The target is a bacterial DUF4406 domain-containing protein.

Target sequence: MKVYIAGKITGNPDYKRQFLDAERYLKSQGHITMNPAVLPAGFEHHEYMTICFAMINVCDAVYFLHNWTVSIGARMEFDHAKSIEKILIFQVVERLESPLPSHMYDNPVFLEVGMNAES

Starting binder sequence: MRKRFRFEIEPVREGDEIYYYLSVEAEDDDTDEAELYEAAVALAAILRRILRANGFRLAKPGTLIYDPDDVSEKDDNGRVRRLRLRLLVQ

Computed backbone of the complex, before any changes:
């Protein structure tokens, strides 16, 4: 498939590595990748959104890095991709910063499925 | 107010492929669709922790897939109430 990579760029000093790792993974799975992290700096946010929406439009799927939920741009890309019925692929990480309480070890009996406790 | 979700987990073997169907259903009338996807990702993370704790070798990264051709359930207003996603574990 042709796969667009979505995730947090603004305020993320590690974004180039994260997008490159995702690109390598997706290529290893036989996909063609569209990586917006290679776009030049110096454009306004709405100009990046115009470019990135066009990239999404020509892809079959969008791959969301785990940090996409805290990115305004990636959430806009999610809404767009969903509205035009693209395949949505989500990176899943088992991190302390997930909605699970951080003191919950890998003890499956006590893991909570109610996901609104931090709100 | 806390949001409540019903989850279903179905292990699938298709030839050499092993994966899980994860179904997420909203229990509250005011749950939006983005909250369903967030709940599904959280469930996938929990399931991967359980599998790893029980000796399963899991691929990195974990991968959760929504195919728009898959069946989703909508209410009378066209709001998505239930999703089914595929969790790849290897």
């Amino acid at each position: 498939m042709k796969v667009y990579i979505a995730g947090k760029i603004t305020g993320n000093p590690d974004y180039k590595r994260q997008f490159l790792d995702a690109e390598r993974y997706l290529k290893s799975q036989g996909h063609i990748t569209m990586n917006p992290a290679v776009l030049p700096a110096g454009f306004e946010h709405h100009e990046y959104m115009t470019i990135c929406f066009a990239m999404i439009n020509v892809c079959d799927a969008v791959y969301f890095l785990h940090n996409w939920t805290v990115s305004i741009g990636a959430r806009m890309e999610f809404d767009h991709a969903k509205s035009i019925e693209k395949i949505l692929i989500f990176q899943v990480v088992e991190r302390l910063e997930s909605p699970l309480p951080s003191h919950m070890y890998d003890n499956p009996v006590f893991l909570e499925v109610g996901m609104n406790a931090e709100s | 107010m806390r949001k409540r979700f019903r989850f279903e987990i179905e292990p699938v073997r298709e030839g050499d492929e092993i994966y899980y169907y994860l179904s997420v259903e909203a229990e509250d009338d005011d749950t939006d669709e983005a909250e369903l996807y967030e709940a599904a990702v959280a469930l996938a993370a929990i399931l991967r922790r359980i599998l790893r704790a029980n000796g399963f070798r899991l691929a990195k990264p974990g991968t959760l897939i929504y195919d728009p051709d898959d069946v989703s359930e909508k209410d009378d207003n066209g709001r998505v109430r239930r999703l089914r996603l595929r969790l790849l574990v290897q």

All structures and changes in binding described here are computed predictions, not measurements.

The first variant changes the binder's methionine 1 to threonine and leucine 64 to tyrosine, and for binding the pair is predicted to be strongly detrimental. Met1 has no steady contact with the target, while Leu64, in the binder's third strand, makes a backbone hydrogen bond to target Phe90. The variant cannot be placed reliably on the target. A bulky ring may disturb the strand pairing, though the changes are not tested separately. The starting design remains the parent sequence.

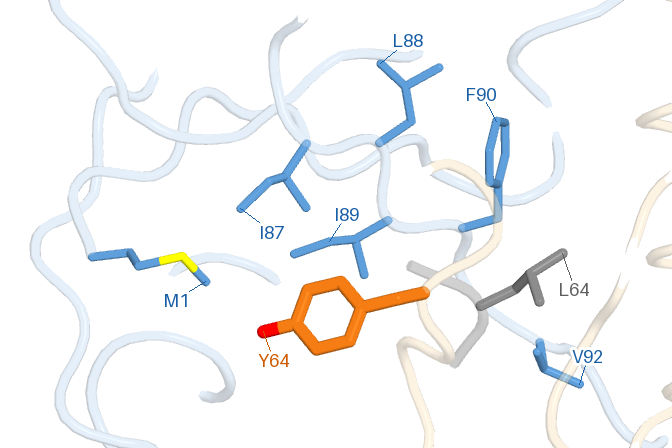
Leucine 64 to tyrosine, near target Leu88, Phe90 and Val92, with the old side chain gray, the new one orange and target residues blue. Here and below, any dashes link polar atoms that lie close in one sampled model; the text counts only contacts that most of the models share.

Carrying tyrosine 37 to leucine and glycine 62 to proline, the binder is impaired in predicted binding relative to the parent. Tyr37, on the binder's helix, lies against target Phe78, Leu88 and Phe90; leucine reaches Trp68 but gives up Leu88. Pro62 still touches target Val92 but loses glycine's backbone hydrogen bond to it, plausibly because proline has no amide hydrogen. The binder shifts, and neither change is kept.

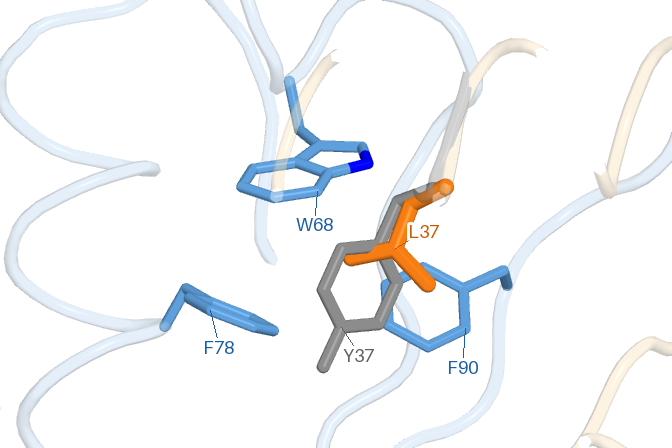
Tyrosine 37 to leucine, with target Trp68, Phe78 and Phe90, and the old binder superimposed on the new pose.

With isoleucine 9 to proline and glutamate 38 to glutamine, predicted affinity stands above that of the parent. Neither original residue has a steady target contact. Now Pro9, in the first strand, grazes target Asn107, and Gln38, on the helix, rests against target Thr69. The binder also repositions, its Met1 and Lys3 forming backbone hydrogen bonds to target Met115 and Val113. This added strand pairing may matter more than either side chain. Both changes enter the parent sequence.

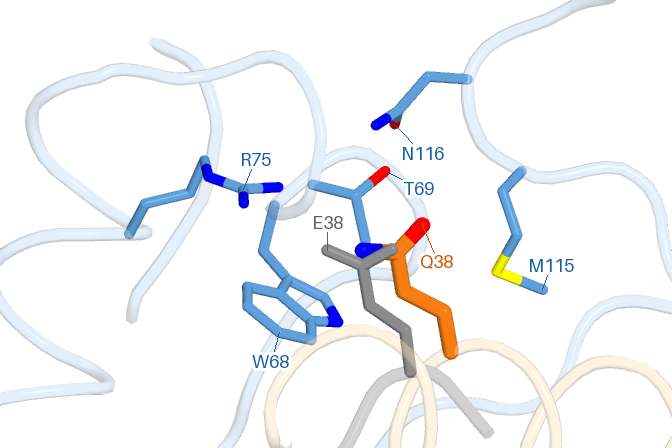
Glutamate 38 to glutamine, with target Trp68, Thr69, Arg75 and Met115.

As far as binding goes, tyrosine 37 to phenylalanine is predicted to be beneficial. The ring keeps target Phe78, Leu88 and Phe90 and adds Lys82, while binder Ala34 and Tyr66 gain contacts with target Phe78 and Lys82, respectively. I infer that this largely hydrophobic patch suits an aromatic ring and has little use for the hydroxyl. Phe37 is carried forward.

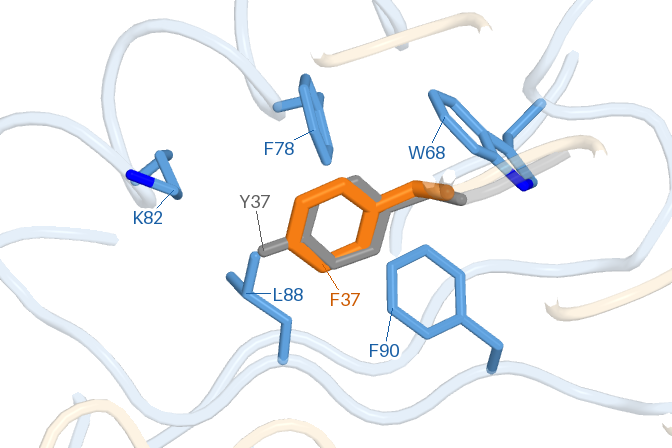
Tyrosine 37 to phenylalanine, among target Phe78, Lys82, Leu88 and Phe90.

With isoleucine 46 changed to glutamate, the binder is predicted to bind less well than the parent. Ile46, on the helix, sits against target Pro101 and Met104, whereas glutamate only brushes Pro99. The binder moves, losing the backbone bonds to target Met115 and Val113. A carboxylate is probably a poor replacement for a hydrocarbon side chain on this nonpolar surface, and Ile46 stays.

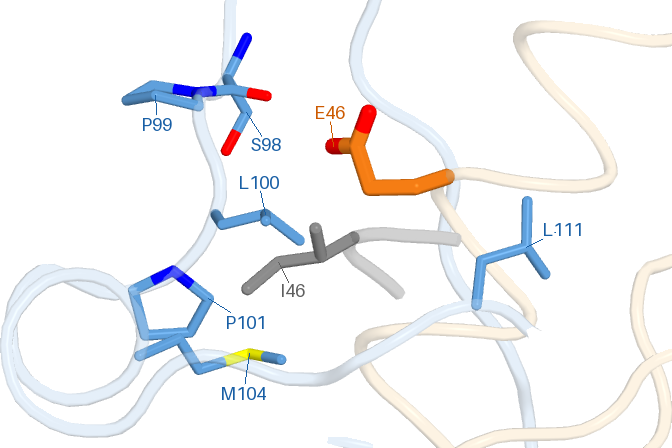
Isoleucine 46 to glutamate, with target Pro99, Leu100, Pro101 and Met104.

After isoleucine 46 to alanine and leucine 64 to phenylalanine, computed affinity falls far below the parent's. Ala46 touches target Leu100 but no longer Pro101 or Met104. Phe64 keeps the backbone bond to target Phe90 and adds side-chain contact with it, yet binder Met1 loses its bond to target Met115. Lost hydrophobic bulk at 46 and an oversized ring at 64 could each contribute. The parent is unchanged.

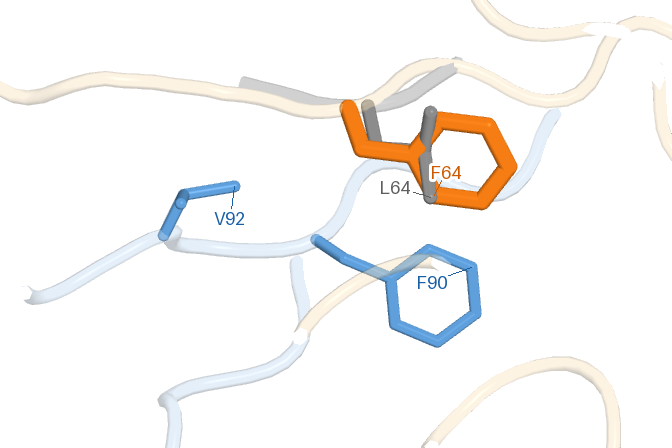
Leucine 64 to phenylalanine, beside target Phe90 and Val92.

Changing alanine 42 to proline and alanine 44 to aspartate is strongly detrimental to modelled binding. Both lie in the helix. Ala42 just reaches target Val113, while proline meets Met104 instead; aspartate keeps alanine's contact with target Val92, putting a charge against a hydrophobic side chain. Binder Lys3 loses its backbone bond to target Val113. Helix strain from proline and the misplaced charge are both plausible causes, and both changes are dropped.

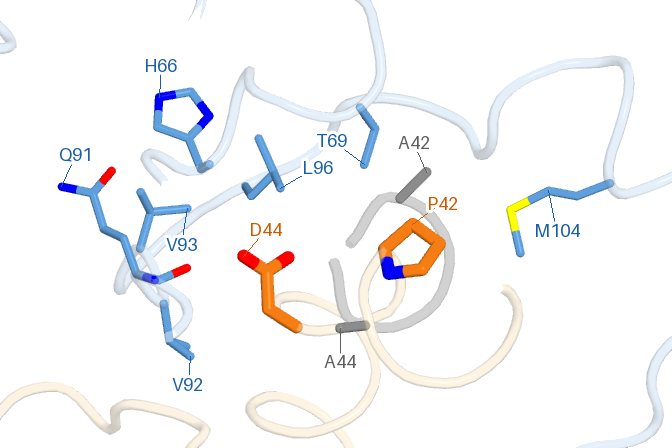
Alanine 42 to proline and alanine 44 to aspartate, with target Thr69, Val92 and Met104.

A binder carrying phenylalanine 7 to isoleucine and proline 61 to leucine is impaired in predicted binding. Phe7 lies against target Met104, Val109 and Leu111 and bonds to the Val109 backbone. Ile7 instead pairs with target Glu112 and touches Met115, so the first strand has slipped along its partner. Leu61, in a loop, retains proline's contact with target Tyr25. The ring at 7 may help hold the strand in register, though this pair does not isolate it. The parent stands.

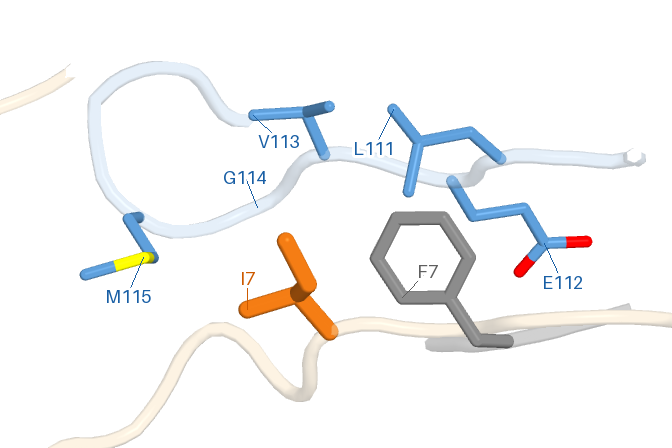
Phenylalanine 7 to isoleucine, along target Leu111 to Met115, with the old binder superimposed on the new pose.

Predicted affinity after alanine 45 to valine and isoleucine 65 to tryptophan is below that of the parent. Val45, on the helix, adds target Val92 to alanine's contact with Glu94. Trp65, in the third strand, spreads from target Ile89 onto Met1 and Ile87. However, binder Thr63 loses its hydrogen bond to target Tyr25, which suggests that the extra bulk disturbs the existing fit. Neither change is retained.

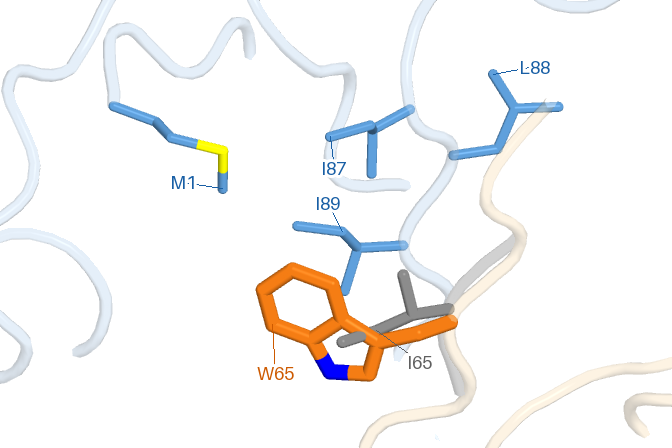
Isoleucine 65 to tryptophan, with target Met1, Ile87 and Ile89.

For binding, leucine 58 to glutamine with proline 68 to alanine is predicted to be detrimental. Both are loop positions. Leu58 makes only marginal contact with target Glu94, and glutamine has no steady partner. Pro68 nestles against target Glu85, Lys86 and Ile87, of which alanine keeps only Glu85. Proline may supply both surface and rigidity just beyond the third strand, although the change at 58 could also contribute. The parent keeps both residues.

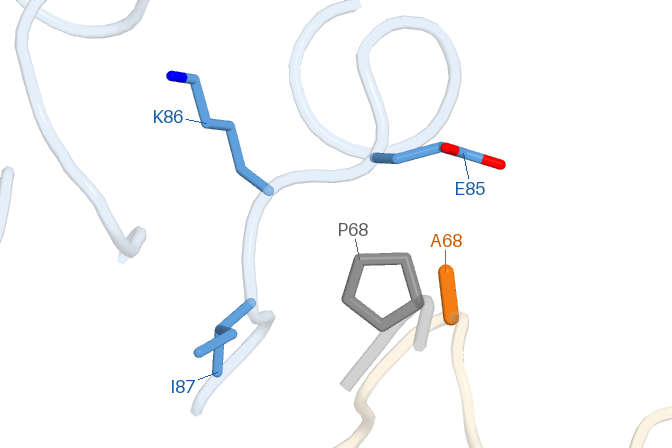
Proline 68 to alanine, beside target Glu85, Lys86 and Ile87.

Carrying arginine 52 to glutamine and isoleucine 65 to phenylalanine, the binder is essentially unchanged in predicted binding. Gln52, on the helix, loses arginine's salt bridge to target Glu94, and Phe65 touches target Ile89 just as isoleucine does. The bridge may be dispensable because binder Arg48 also pairs with Glu94, or the two changes may offset each other. The parent is retained.

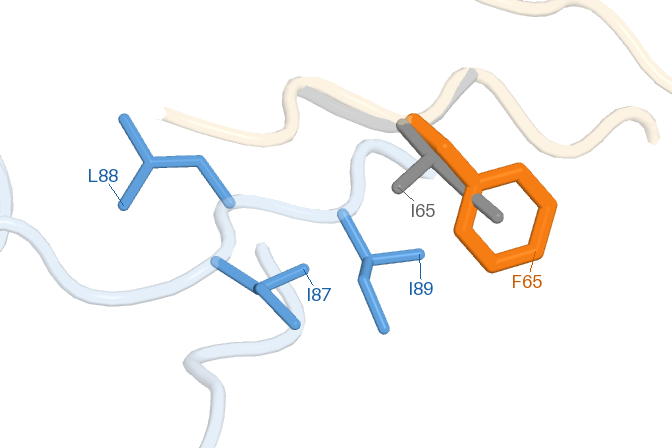
Isoleucine 65 to phenylalanine, with target Ile87, Leu88 and Ile89.

With alanine 44 to glycine, modelled affinity stands below the parent's. Alanine's methyl group rests on target Val92, which glycine scarcely reaches. Binder Leu64 gains contact with that valine, but Thr63 loses its hydrogen bond to target Tyr25. Taken with the aspartate variant, this suggests that 44 needs a small, nonpolar, helix-favoring side chain. Ala44 stays.

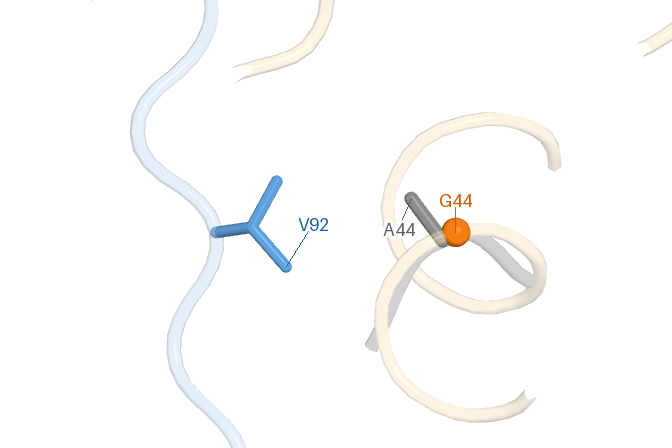
Alanine 44 to glycine, opposite target Val92.

Changing arginine 2 to leucine and threonine 63 to tyrosine is expected to be detrimental to binding. Arg2, in the first strand, skims target Glu112, Val113 and Gly114, whereas leucine makes no steady contact. The new tyrosine lies against the target's Tyr25, Tyr63 and Ile89 but forfeits threonine's hydrogen bond to Tyr25. The binder shifts and loses its backbone bonds to target Met115 and Val113. Either change could be responsible, and neither is kept.

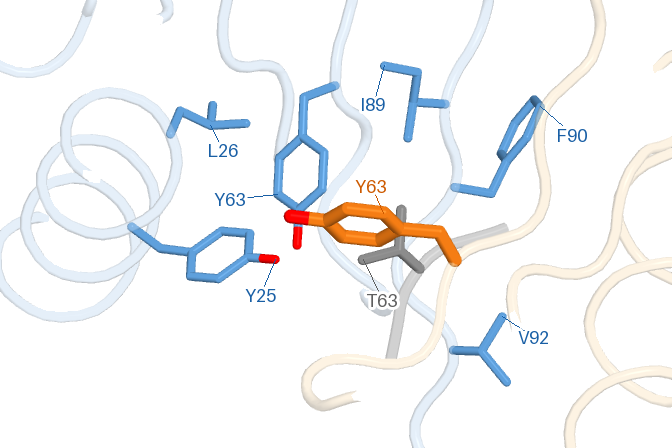
Threonine 63 to tyrosine, with the target's Tyr25, Leu26, Tyr63 and Ile89.

With alanine 45 changed to leucine, the binder is predicted to bind more weakly than the parent. Like valine earlier, leucine touches target Val92 as well as Glu94. But binder Ala44 loses its contact with Val92, and binder Arg49 no longer lies against Glu94. A larger side chain here seems to displace its neighbors' contacts, so the parent keeps Ala45.

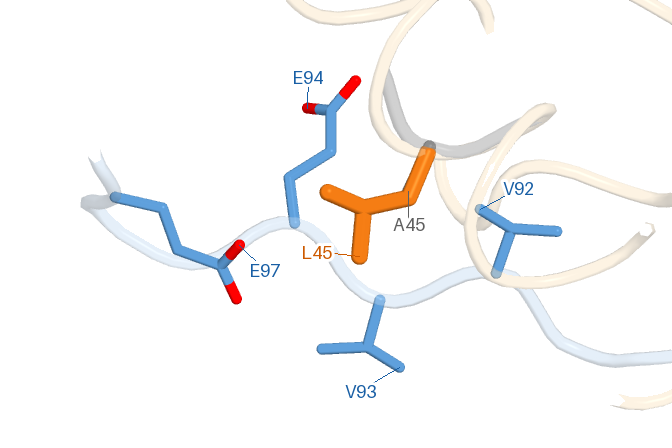
Alanine 45 to leucine, with target Val92, Val93 and Glu94.

After proline 61 to asparagine and tyrosine 66 to phenylalanine, predicted affinity stands above that of the parent. Asn61 trades proline's contact with target Tyr25 for one with Gln91, and binder Gln90 now hydrogen-bonds to Tyr25. Binder Arg52 also settles against target Glu94. Phe66, in the third strand, preserves tyrosine's contacts with target Lys82 and Leu88, including the backbone bond to Leu88, so the hydroxyl appears unnecessary. The credit cannot be divided, and both changes join the parent sequence.

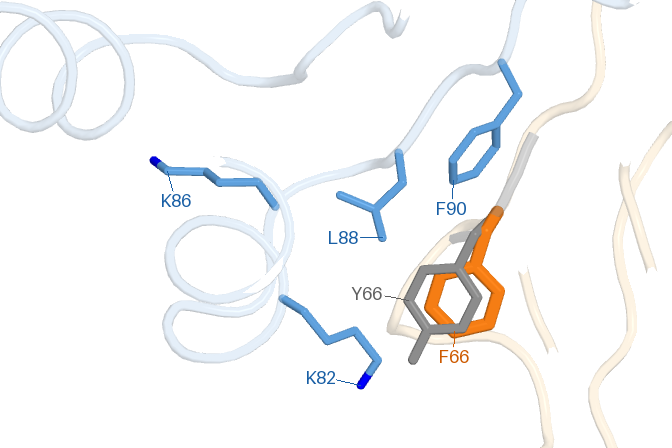
Tyrosine 66 to phenylalanine, with target Lys82, Lys86, Leu88 and Phe90.

As far as binding goes, leucine 64 to tyrosine with isoleucine 65 to proline is predicted to be strongly detrimental. In the parent, Leu64 bonds to the backbone of target Phe90 and Ile65 lies against target Ile89; for the variant, no trustworthy arrangement emerges. Proline is generally a poor fit within a paired strand, and every variant with a ring at 64 fares much worse, though always alongside another change. The parent stands.

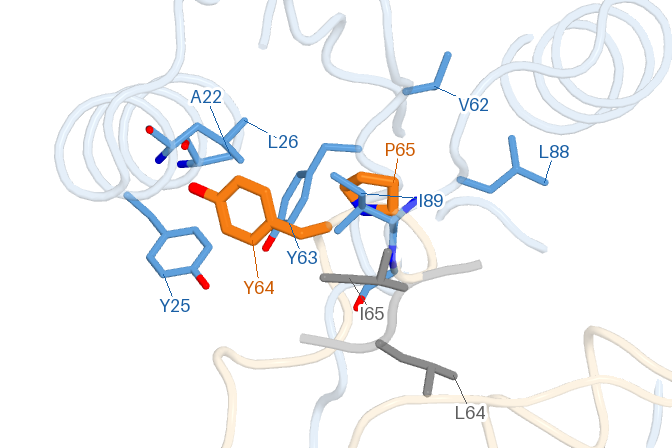
Leucine 64 to tyrosine and isoleucine 65 to proline, near target Tyr25, Ile89 and Phe90, with the variant superimposed on the parent's pose.

Carrying isoleucine 50 to alanine and asparagine 61 to proline, the binder is impaired in computed binding. Ile50, on the helix, contacts target Met104, while alanine only grazes Leu100. Pro61 returns from target Gln91 to Tyr25, and the hydrogen bond from binder Gln90 to Tyr25 disappears. That reversal supports a role for Asn61, but the lost hydrophobic contact at 50 could equally explain the decline. Neither change is kept.

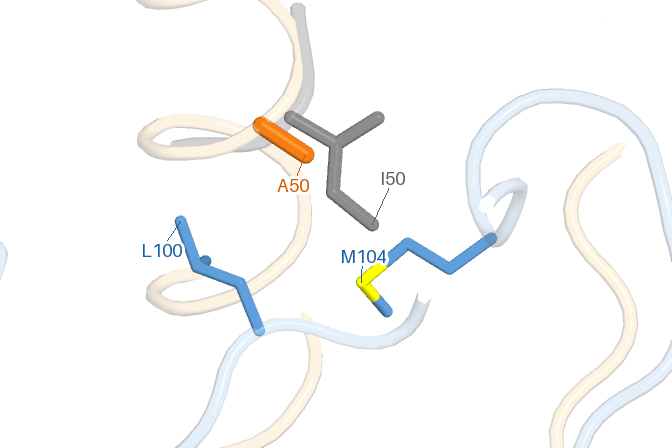
Isoleucine 50 to alanine, with target Leu100 and Met104.

The best design overall therefore carries Pro9, Phe37, Gln38, Asn61 and Phe66. It has a confidently modelled interface and is predicted to bind far better than the starting design.

Final binder sequence: MRKRFRFEPEPVREGDEIYYYLSVEAEDDDTDEAELFQAAVALAAILRRILRANGFRLAKNGTLIFDPDDVSEKDDNGRVRRLRLRLLVQ

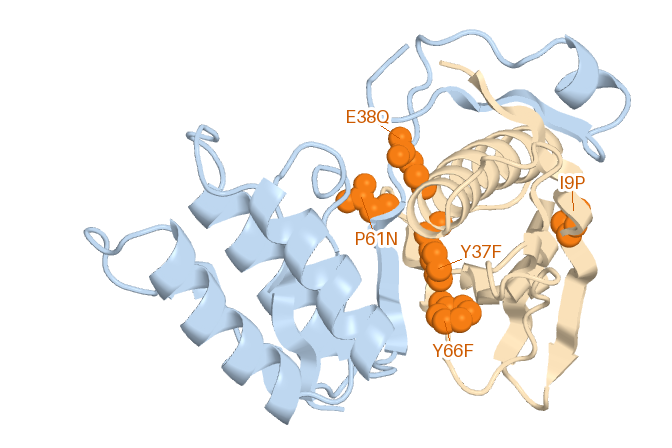
The final complex, with the target pale blue, the binder pale orange and side chains that differ from the start as orange spheres.

For this target, the predictions favor a binder that pairs backbone to backbone along two stretches. Binder Gly62, Leu64 and Phe66 pair with target Val92, Phe90 and Leu88, while binder residues 1 to 7 run along target Met115 to Val109, with Phe7 also covering target Met104 and Leu111. Variants with proline at 62 or 65, or a ring at 63 or 64, fare worse, although each carries a second change. Position 65 appears to tolerate phenylalanine.

On the binder's helix, the predictions favor phenylalanine at 37 for the patch around target Phe78, Leu88 and Phe90, alanines at 44 and 45 beside target Val92 and Glu94, and sizeable hydrophobic side chains at 46 and probably 50 for target Met104. Avoid charge at 46 and probably 44, glycine at 44 and extra bulk at 45. Polar contacts complete the modelled interface: binder Glu33 pairs with target Lys82, Arg48 with target Glu94, and Thr63 and Gln90 with target Tyr25. Pro9 with Gln38, and Asn61 with Phe66, are favored as pairs, and Pro68 seems worth keeping. Throughout, preserving the strand pairing and close fit appears to count for more than adding contact with larger side chains.